# Side-chain changes in a minibinder for a bacterial peptidase A2 domain-containing protein

A phenylalanine stood out on the modelled surface of this target, a bacterial peptidase A2 domain-containing protein. Its aromatic ring projected from a strand, among both polar and nonpolar neighbours, and faced an 80-residue minibinder.

Target sequence: MSDLNRYTYISTDPGLGEAGFRPMLPLCLFHQQNSVTGSGLLDTGASVNVMPYDLGIALGYEWERQTTALSLTGNLSQYEARVVLAEAIVGQFEPVRFVFAWTQAKNLPLILGQVNFFIEFDVCFSRSQLSFDVNRKQL

Starting binder sequence: MHAMFKGKIYSVEMFSELREEVEKKFGEDVADDFYEMLKQIAEATKKFQNGEISRKEFAKAYIEAVRKAKYRDVESYLLQ

The two are predicted to dock like this:
């Protein structure tokens, strides 16, 4: 049944009431022999997935060894970012390789954006029910 | 193996500290369920690291641990 693909918004800012609810998606990220389990913010306005600094360290990346840099937009434009690849397990789906802009910013959530979370997955947001459904895009 | 909760990263050695943070927020039943899920994922990770299971077998073990958890994303129960 599709209930396993359905998730609930969570309050990330209680001071904002209902406006503080965000679609946070549980996932597991892997790099080499390292894993991190947690959640990421589904952000259709983000052009790219963004990985906070400490998460990349936990996955075993070394900042100085990442050679491909890119610029982020908005509030993160003042921070350097470098490209990293990690495999992700979302729900019941087979592992998928994600690309992330690994940033030196530390006080941000893991962000799942257009490249490449929304390229790989379809999401239906039901804001009135504070829920969202995630399905794997067919190739 | 690490867990991310409220933006903080917890290593396996810190999981008892993480359990305490979850217990303060959501109560003992939620914290125990979440901790059990983390322990199952940590065991699967160790087997994977030791070559005892393949990457595909690890992914299945992770998915099963999450499926068994009643409170797989404890932050989502904050306002229920």
């Amino acid at each position: 049944m599709s209930d396993l693909n359905r998730y609930t918004y969570i309050s990330t800012d209680p001071g904002l009431g209902e406006a503080g609810f965000r679609p946070m998606l549980p996932l597991c990220l892997f790099h080499q022999q390292n894993s991190v389990t947690g959640s990421g913010l589904l952000d259709t306005g983000a052009s790219v997935n963004v990985m906070p600094y400490d998460l990349g360290i936990a996955l075993g990346y070394e900042w100085e060894r990442q050679t491909t840099a890119l610029s982020l937009t908005g509030n993160l434009s003042q921070y350097e970012a470098r490209v990293v690849l990690a495999e992700a397990i979302v729900g019941q789906f087979e592992p998928v390789r994600f690309v992330f802009a690994w940033t030196q910013a530390k006080n941000l959530p893991l962000i799942l954006g257009q490249v490449n979370f929304f390229i790989e997955f379809d999401v239906c947001f039901s804001r009135s029910q504070l829920s969202f459904d995630v399905n794997r895009k067919q190739l | 193996m690490h867990a991310m909760f409220k933006g903080k990263i917890y290593s396996v050695e810190m999981f008892s500290e993480l359990r305490e943070e979850v217990e303060k927020k959501f109560g003992e039943d939620v914290a125990d369920d979440f901790y059990e899920m983390l322990k199952q994922i940590a065991e699967a990770t160790k087997k994977f690291q030791n070559g005892e299971i393949s990457r595909k077998e690890f992914a299945k073990a992770y998915i099963e641990a999450v499926r068994k958890a009643k409170y797989r994303d404890v932050e989502s129960y904050l306002l229920q």

All structures and effects described here were predicted by a model, and none was tested in an experiment.

In the starting complex, His2 and Met4 on the binder's first strand formed backbone hydrogen bonds with the target strand carrying Ser35 and Thr37. Binder helix 2 reached target Gln33, helix 3 covered target Cys28, Phe30, Ile89 and Pro95, and helix 4 lay against the target loop around Ile10. Each step was compared with the best design up to that point, called the reference.

## Step 1: R55F and R72P

When introduced into this binder, R55F and R72P were predicted to impair binding. Binder Arg55, in helix 3, had formed a salt bridge with target Glu87, while Arg72, in a binder loop, had grazed the target's N-terminal segment. The variant could not be placed reliably on the target. Losing the charge pair or constraining the loop with proline might have been responsible, but the two effects could not be separated. The starting design remained the reference.

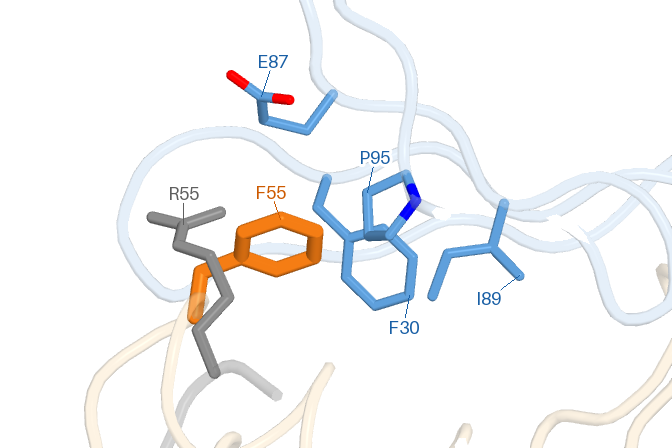
R55F is shown with the old side chain in gray, the new one in orange, and target Phe30, Glu87, Ile89 and Pro95 in blue. Only one of the repeated predictions is pictured each time, with dashes for its possible hydrogen bonds; the text goes by what most predictions agree on, which may be fewer bonds.

## Step 2: F48Y and L78H

On this prediction, F48Y and L78H would have left binding about the same. In helix 2, binder Phe48 had only brushed target Gln32 and Gln33, whereas Tyr48 rested against target Phe30 and Ile89. In helix 4, binder Leu78 had skimmed target Ser11, and His78 found no lasting partner.

The binder also shifted, gaining contacts such as one between its Thr45 and target Phe30, while its Tyr62 and Ile63 left target Ile89. Gains and losses may have cancelled. Neither mutation was kept.

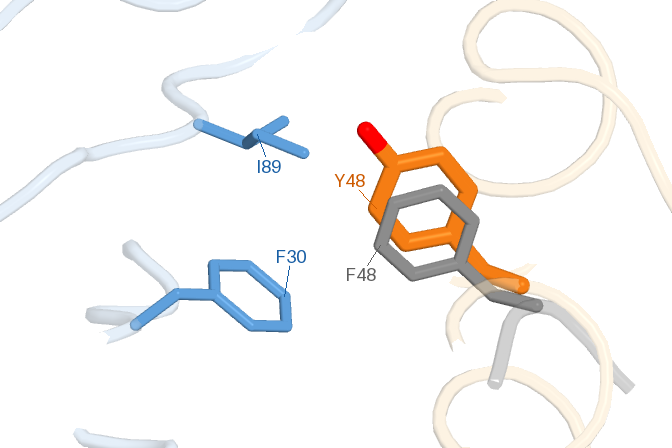
F48Y is shown near target Phe30 and Ile89, with the old binder laid onto the new pose.

## Step 3: T45N

Set against the reference, T45N gave stronger predicted binding. Binder Thr45, in helix 2, had scarcely reached target Ser35. Asn45 formed hydrogen bonds with that serine and with the backbone of target Gln33. An asparagine amide extends farther than a threonine hydroxyl and can both donate and accept hydrogen bonds, which probably suited this polar stretch.

Elsewhere, binder Phe58 traded target Phe30 for Ser35, and binder Arg72 gained a hydrogen bond to the backbone of target Leu4. T45N was carried forward.

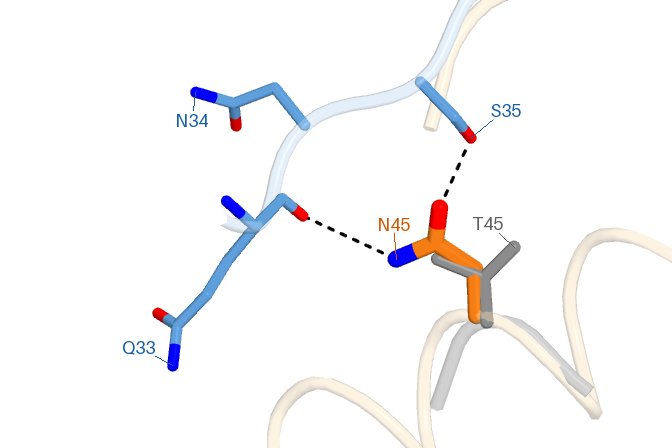
T45N is shown beside target Gln33, Asn34 and Ser35.

## Step 4: M4G

In comparison to the reference, the binder carrying M4G showed a large loss of predicted affinity. Binder Met4 had paired its backbone with target Thr37 and nestled against target Gly38 and Leu55. With glycine, no dependable arrangement of the complex emerged. Glycine can make the same backbone hydrogen bonds, but it has no side chain to bury and is a poor strand former, so both packing and strand pairing may have suffered. Met4 stayed.

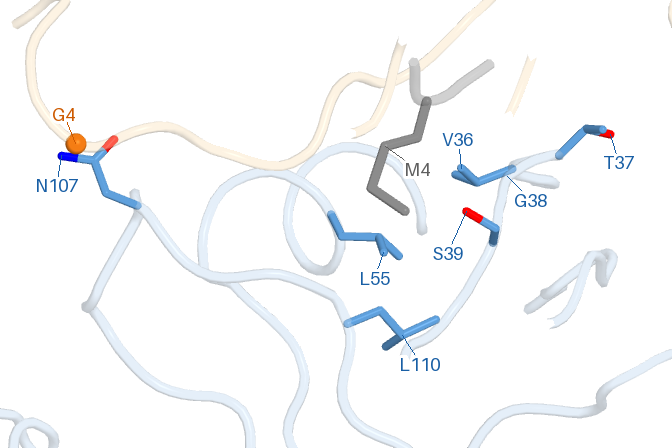
M4G is laid onto the earlier design's pose, among target residues including Thr37, Gly38 and Leu55.

## Step 5: R67H

With R67H, modelled binding suffered. Binder Arg67, in helix 3, had hydrogen-bonded to target Gln92. Histidine is shorter and usually neutral, and perhaps could not span the gap to that loop. The variant's position on the target was too uncertain to check this, and the mutation was dropped.

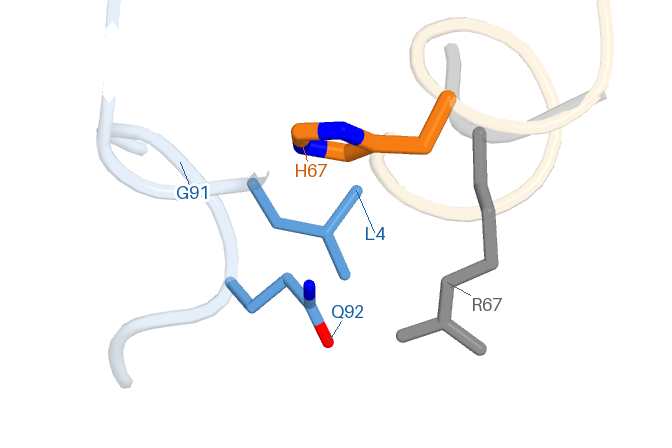
R67H is laid onto the earlier design's pose, with target Leu4, Gly91 and Gln92.

## Step 6: F48V

Once introduced into the binder, F48V greatly improved predicted binding. Binder Phe48 leaned on target Gln33 in this reference, and Val48 did the same. Binder Asn45 added a hydrogen bond to the backbone of target Ser35, while binder Arg55 lost its salt bridge with target Glu87 and binder Arg72 its bond to target Leu4.

These contacts did not readily explain so large a gain. One possibility was that a compact, still nonpolar side chain let helix 2 settle better against the target. F48V joined the reference.

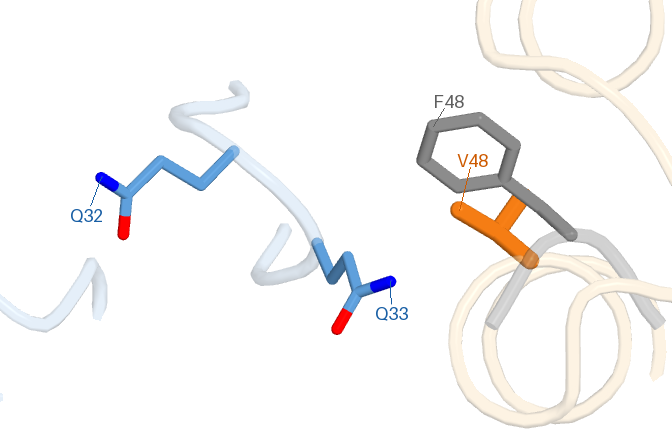
F48V is shown next to target Gln32 and Gln33.

## Step 7: L79M

By this prediction, L79M would have made little difference to binding. In helix 4, binder Leu79 had contacted target Phe21, whereas Met79 contacted target Ile10. The two side chains are similar in size, and one hydrophobic contact apparently stood in for the other. Leu79 was retained.

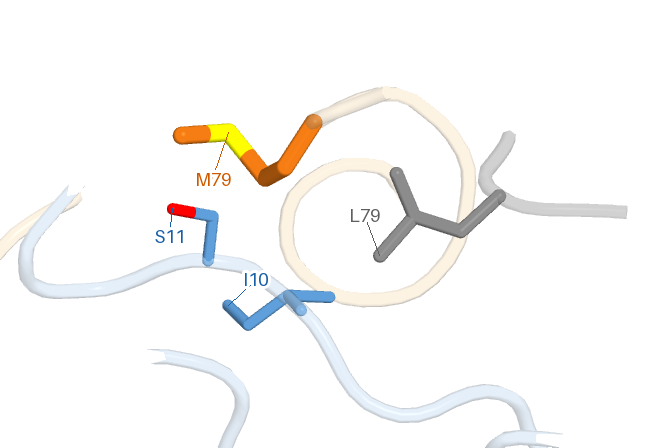
L79M is shown near target Ile10 and Ser11, with the old binder laid onto the new pose.

## Step 8: Y77R

Y77R and the reference were roughly equivalent in computed affinity. Binder Tyr77, in helix 4, had made only glancing contact with target Thr8, and Arg77 made no consistent contact at all. There was probably little to lose at so peripheral a position. The reference was unchanged.

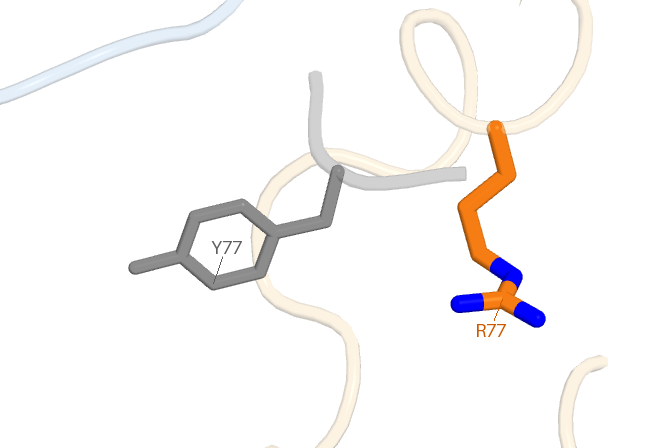
Y77R is shown with the old binder laid onto the new pose and no target residue close enough to draw.

## Step 9: S76R

Compared with the reference, the binder carrying S76R showed essentially no change in predicted affinity. Binder Ser76, also in helix 4, had used its backbone to hydrogen-bond to target Thr8, while Arg76 merely grazed target Thr8 and Ile10. The result suggested that this bond had contributed little. Ser76 stayed.

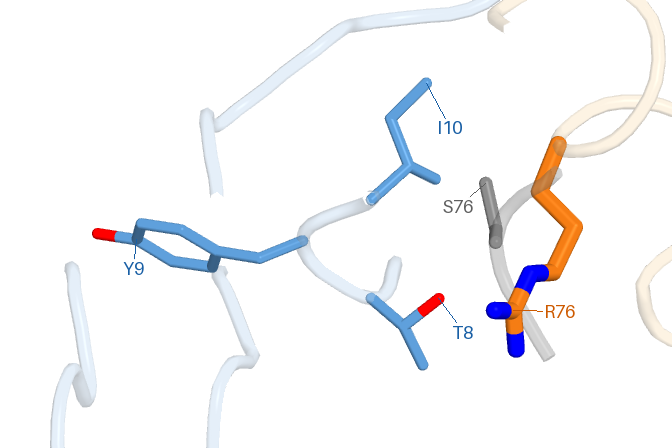
S76R is shown near target Thr8, Tyr9 and Ile10, with the old binder laid onto the new pose.

## Step 10: I9T

In the case of I9T, predicted binding suffered badly. From the binder's second strand, Ile9 had pressed against Asp54 and Leu55 in a target helix. Thr9 kept only faint contact with target Asp54 and Ala58. Both side chains are beta-branched and suit a strand, so the likelier cause was the loss of nonpolar bulk against target Leu55. The mutation was discarded.

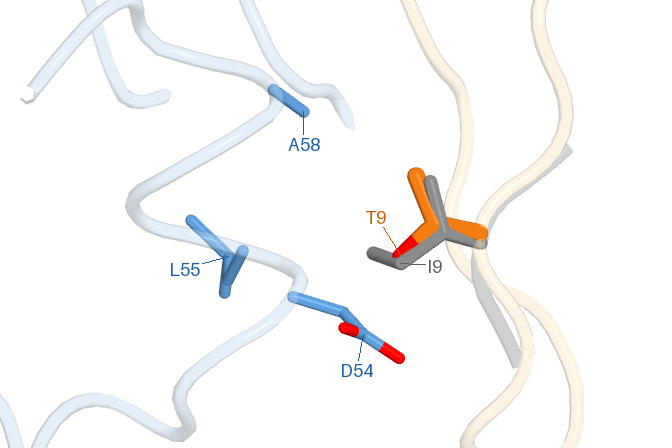
I9T is shown with target Asp54, Leu55 and Ala58.

## Step 11: E75L and Y77E

Introduced together, E75L and Y77E improved modelled binding. In helix 4, binder Glu75 had lain against target Ile10, whereas Leu75 met target Pro26. Binder position 77 remained marginal, with the tyrosine brushing target Thr8 and the glutamate brushing target Ile10. The backbone of binder Leu79 gained a hydrogen bond to target Ser39, and binder Met4 exchanged target Leu55 for Val36.

Leucine against a proline ring was a plausible hydrophobic gain, but neither mutation was tried alone, so the credit belonged to the pair. Both were carried forward.

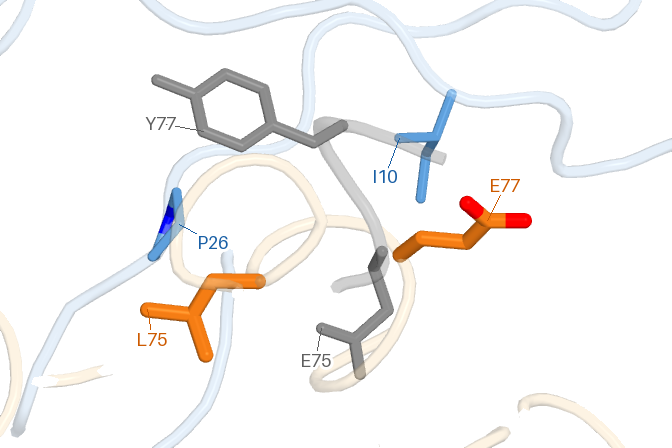
E75L and Y77E are shown near target Ile10 and Pro26, with the old binder laid onto the new pose.

## Step 12: R55K

As predicted here, R55K would have left binding much as it was. By now binder Arg55 rested on target Phe30, and Lys55 did likewise. Each carries a positive charge at the end of a long aliphatic stem, which presumably made them interchangeable against the ring. The mutation was not adopted.

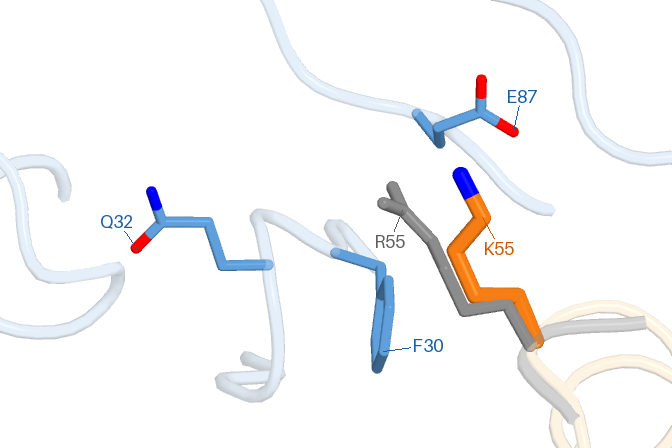
R55K is shown with target Phe30, Gln32 and Glu87.

## Step 13: K25E and R55F

Against the reference, K25E with R55F came out stronger in predicted binding. Binder position 25, in helix 1, had no persistent contact with the target as either lysine or glutamate. Binder Phe55 kept the arginine's contact with target Phe30 and also reached target Glu87, Ile89 and Pro95.

An aromatic ring seemed well suited to this largely nonpolar patch, although an indirect effect of the charge reversal could not be excluded. R55F had also been part of the poorer variant in step 1, where both its companion mutation and the surrounding design differed. This time both mutations entered the reference.

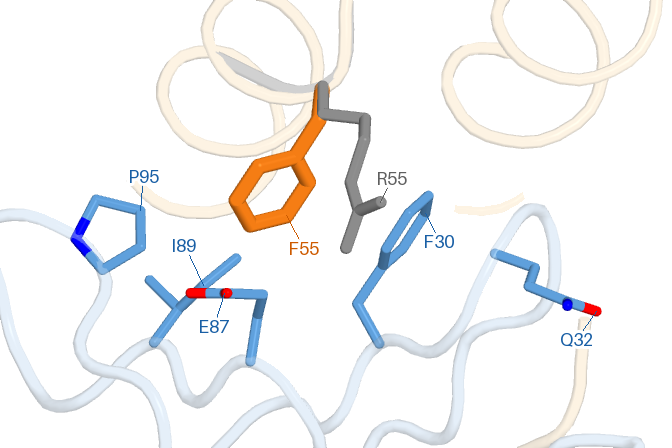
R55F is shown among target Phe30, Gln32, Glu87, Ile89 and Pro95.

## Step 14: V48N

Relative to the reference, the binder carrying V48N showed a steep loss of computed affinity. Binder Val48 had come to sit against target Phe30, and the asparagine variant yielded no trustworthy placement. Asparagine is close to valine in size, so the likely problem was a polar amide on a hydrophobic surface. Together with the phenylalanine and tyrosine results, this suggested a preference for a side chain both compact and nonpolar. Val48 was kept.

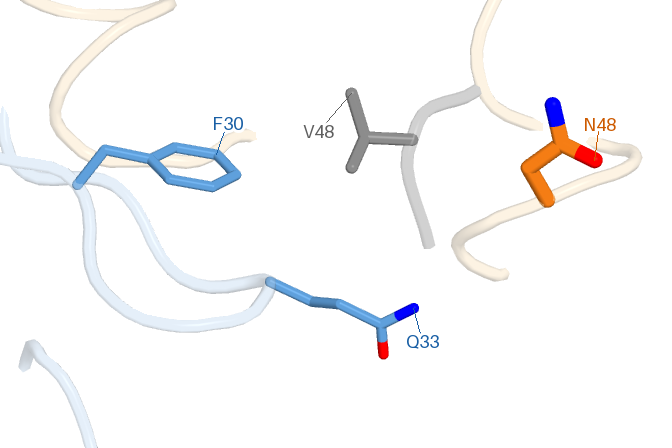
V48N is laid onto the earlier design's pose, beside target Phe30 and Gln33.

## Step 15: F55D

As for F55D, predicted binding suffered. Binder Asp55 still touched target Phe30 but gave up the ring's contacts with target Glu87, Ile89 and Pro95. It offered less nonpolar surface, and its negative charge may have been repelled by target Glu87. This single change supported a role for binder Phe55, which remained in place.

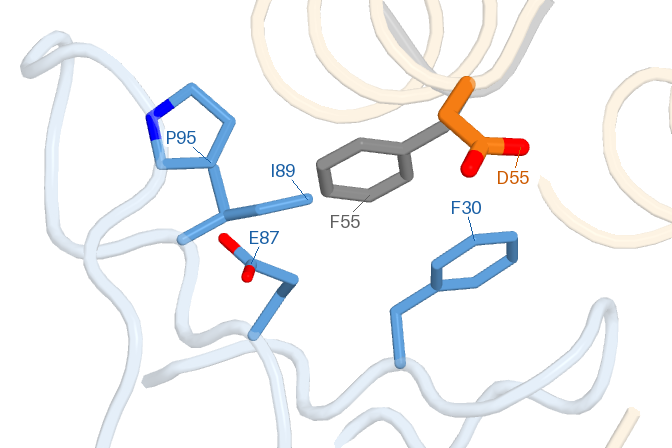
F55D is shown with target Phe30, Glu87, Ile89 and Pro95.

## Step 16: F58H

When placed in this binder, F58H was predicted to impair binding. Binder Phe58, in helix 3, had fitted among target Cys28, Phe30, Ser35 and Ile89, of which His58 retained only Phe30. Binder Asn45 also lost its hydrogen bonds to target Ser35, and binder Met4 its contact with target Val36. The smaller, more polar ring appeared to loosen neighbouring parts of the interface as well as its own. Phe58 was retained.

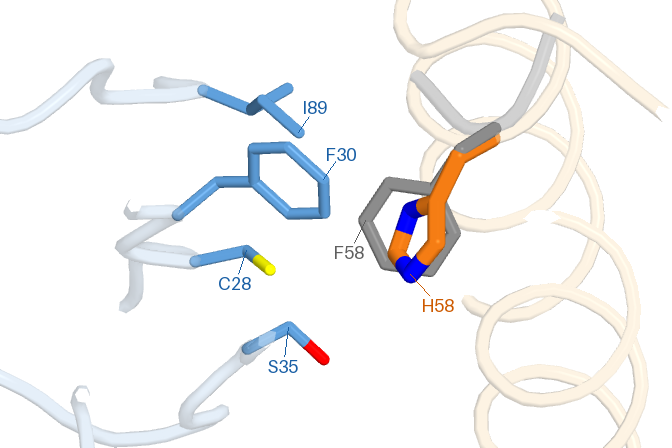
F58H is shown with target Cys28, Phe30, Ser35 and Ile89.

## The best design

The best design was the one from step 13, carrying K25E, T45N, F48V, R55F, E75L and Y77E. It was predicted to bind far better than the start, and its interface was modelled with confidence.

Final binder sequence: MHAMFKGKIYSVEMFSELREEVEKEFGEDVADDFYEMLKQIAEANKKVQNGEISFKEFAKAYIEAVRKAKYRDVLSELLQ

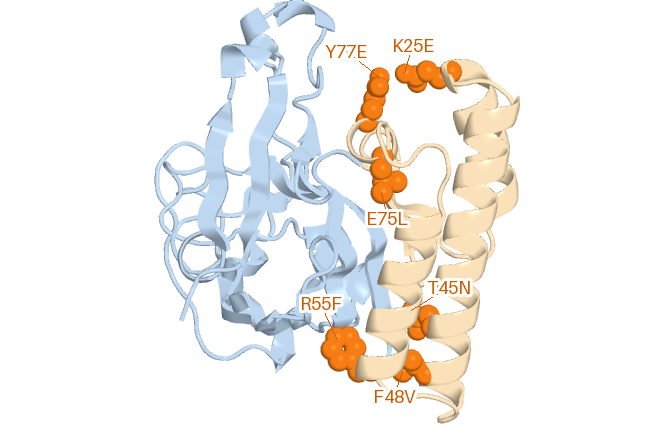
The whole final complex is shown with the target in pale blue, the binder in pale orange, and the side chains that differ from the start as orange spheres.

## What the target wanted from a binder

The predictions favored a binder strand paired, through positions 2 and 4, with target Ser35 and Thr37, supported by substantial nonpolar side chains at binder positions 4 and 9. In helix 2, they favored an amide at position 45 to bond with target Gln33 and Ser35, and a compact hydrophobic residue at position 48. In helix 3, they favored phenylalanines at positions 55 and 58 over target Phe30 and Ile89, and arginine rather than histidine at position 67. Helix 4 was more tolerant, although its Leu75 and Glu77 helped as a pair.

The changes to avoid, on these predictions, were chiefly those that removed nonpolar surface from the binder's side of the interface: above all glycine at position 4, threonine at 9 and asparagine at 48, and to a lesser degree aspartate at 55 and histidine at 58.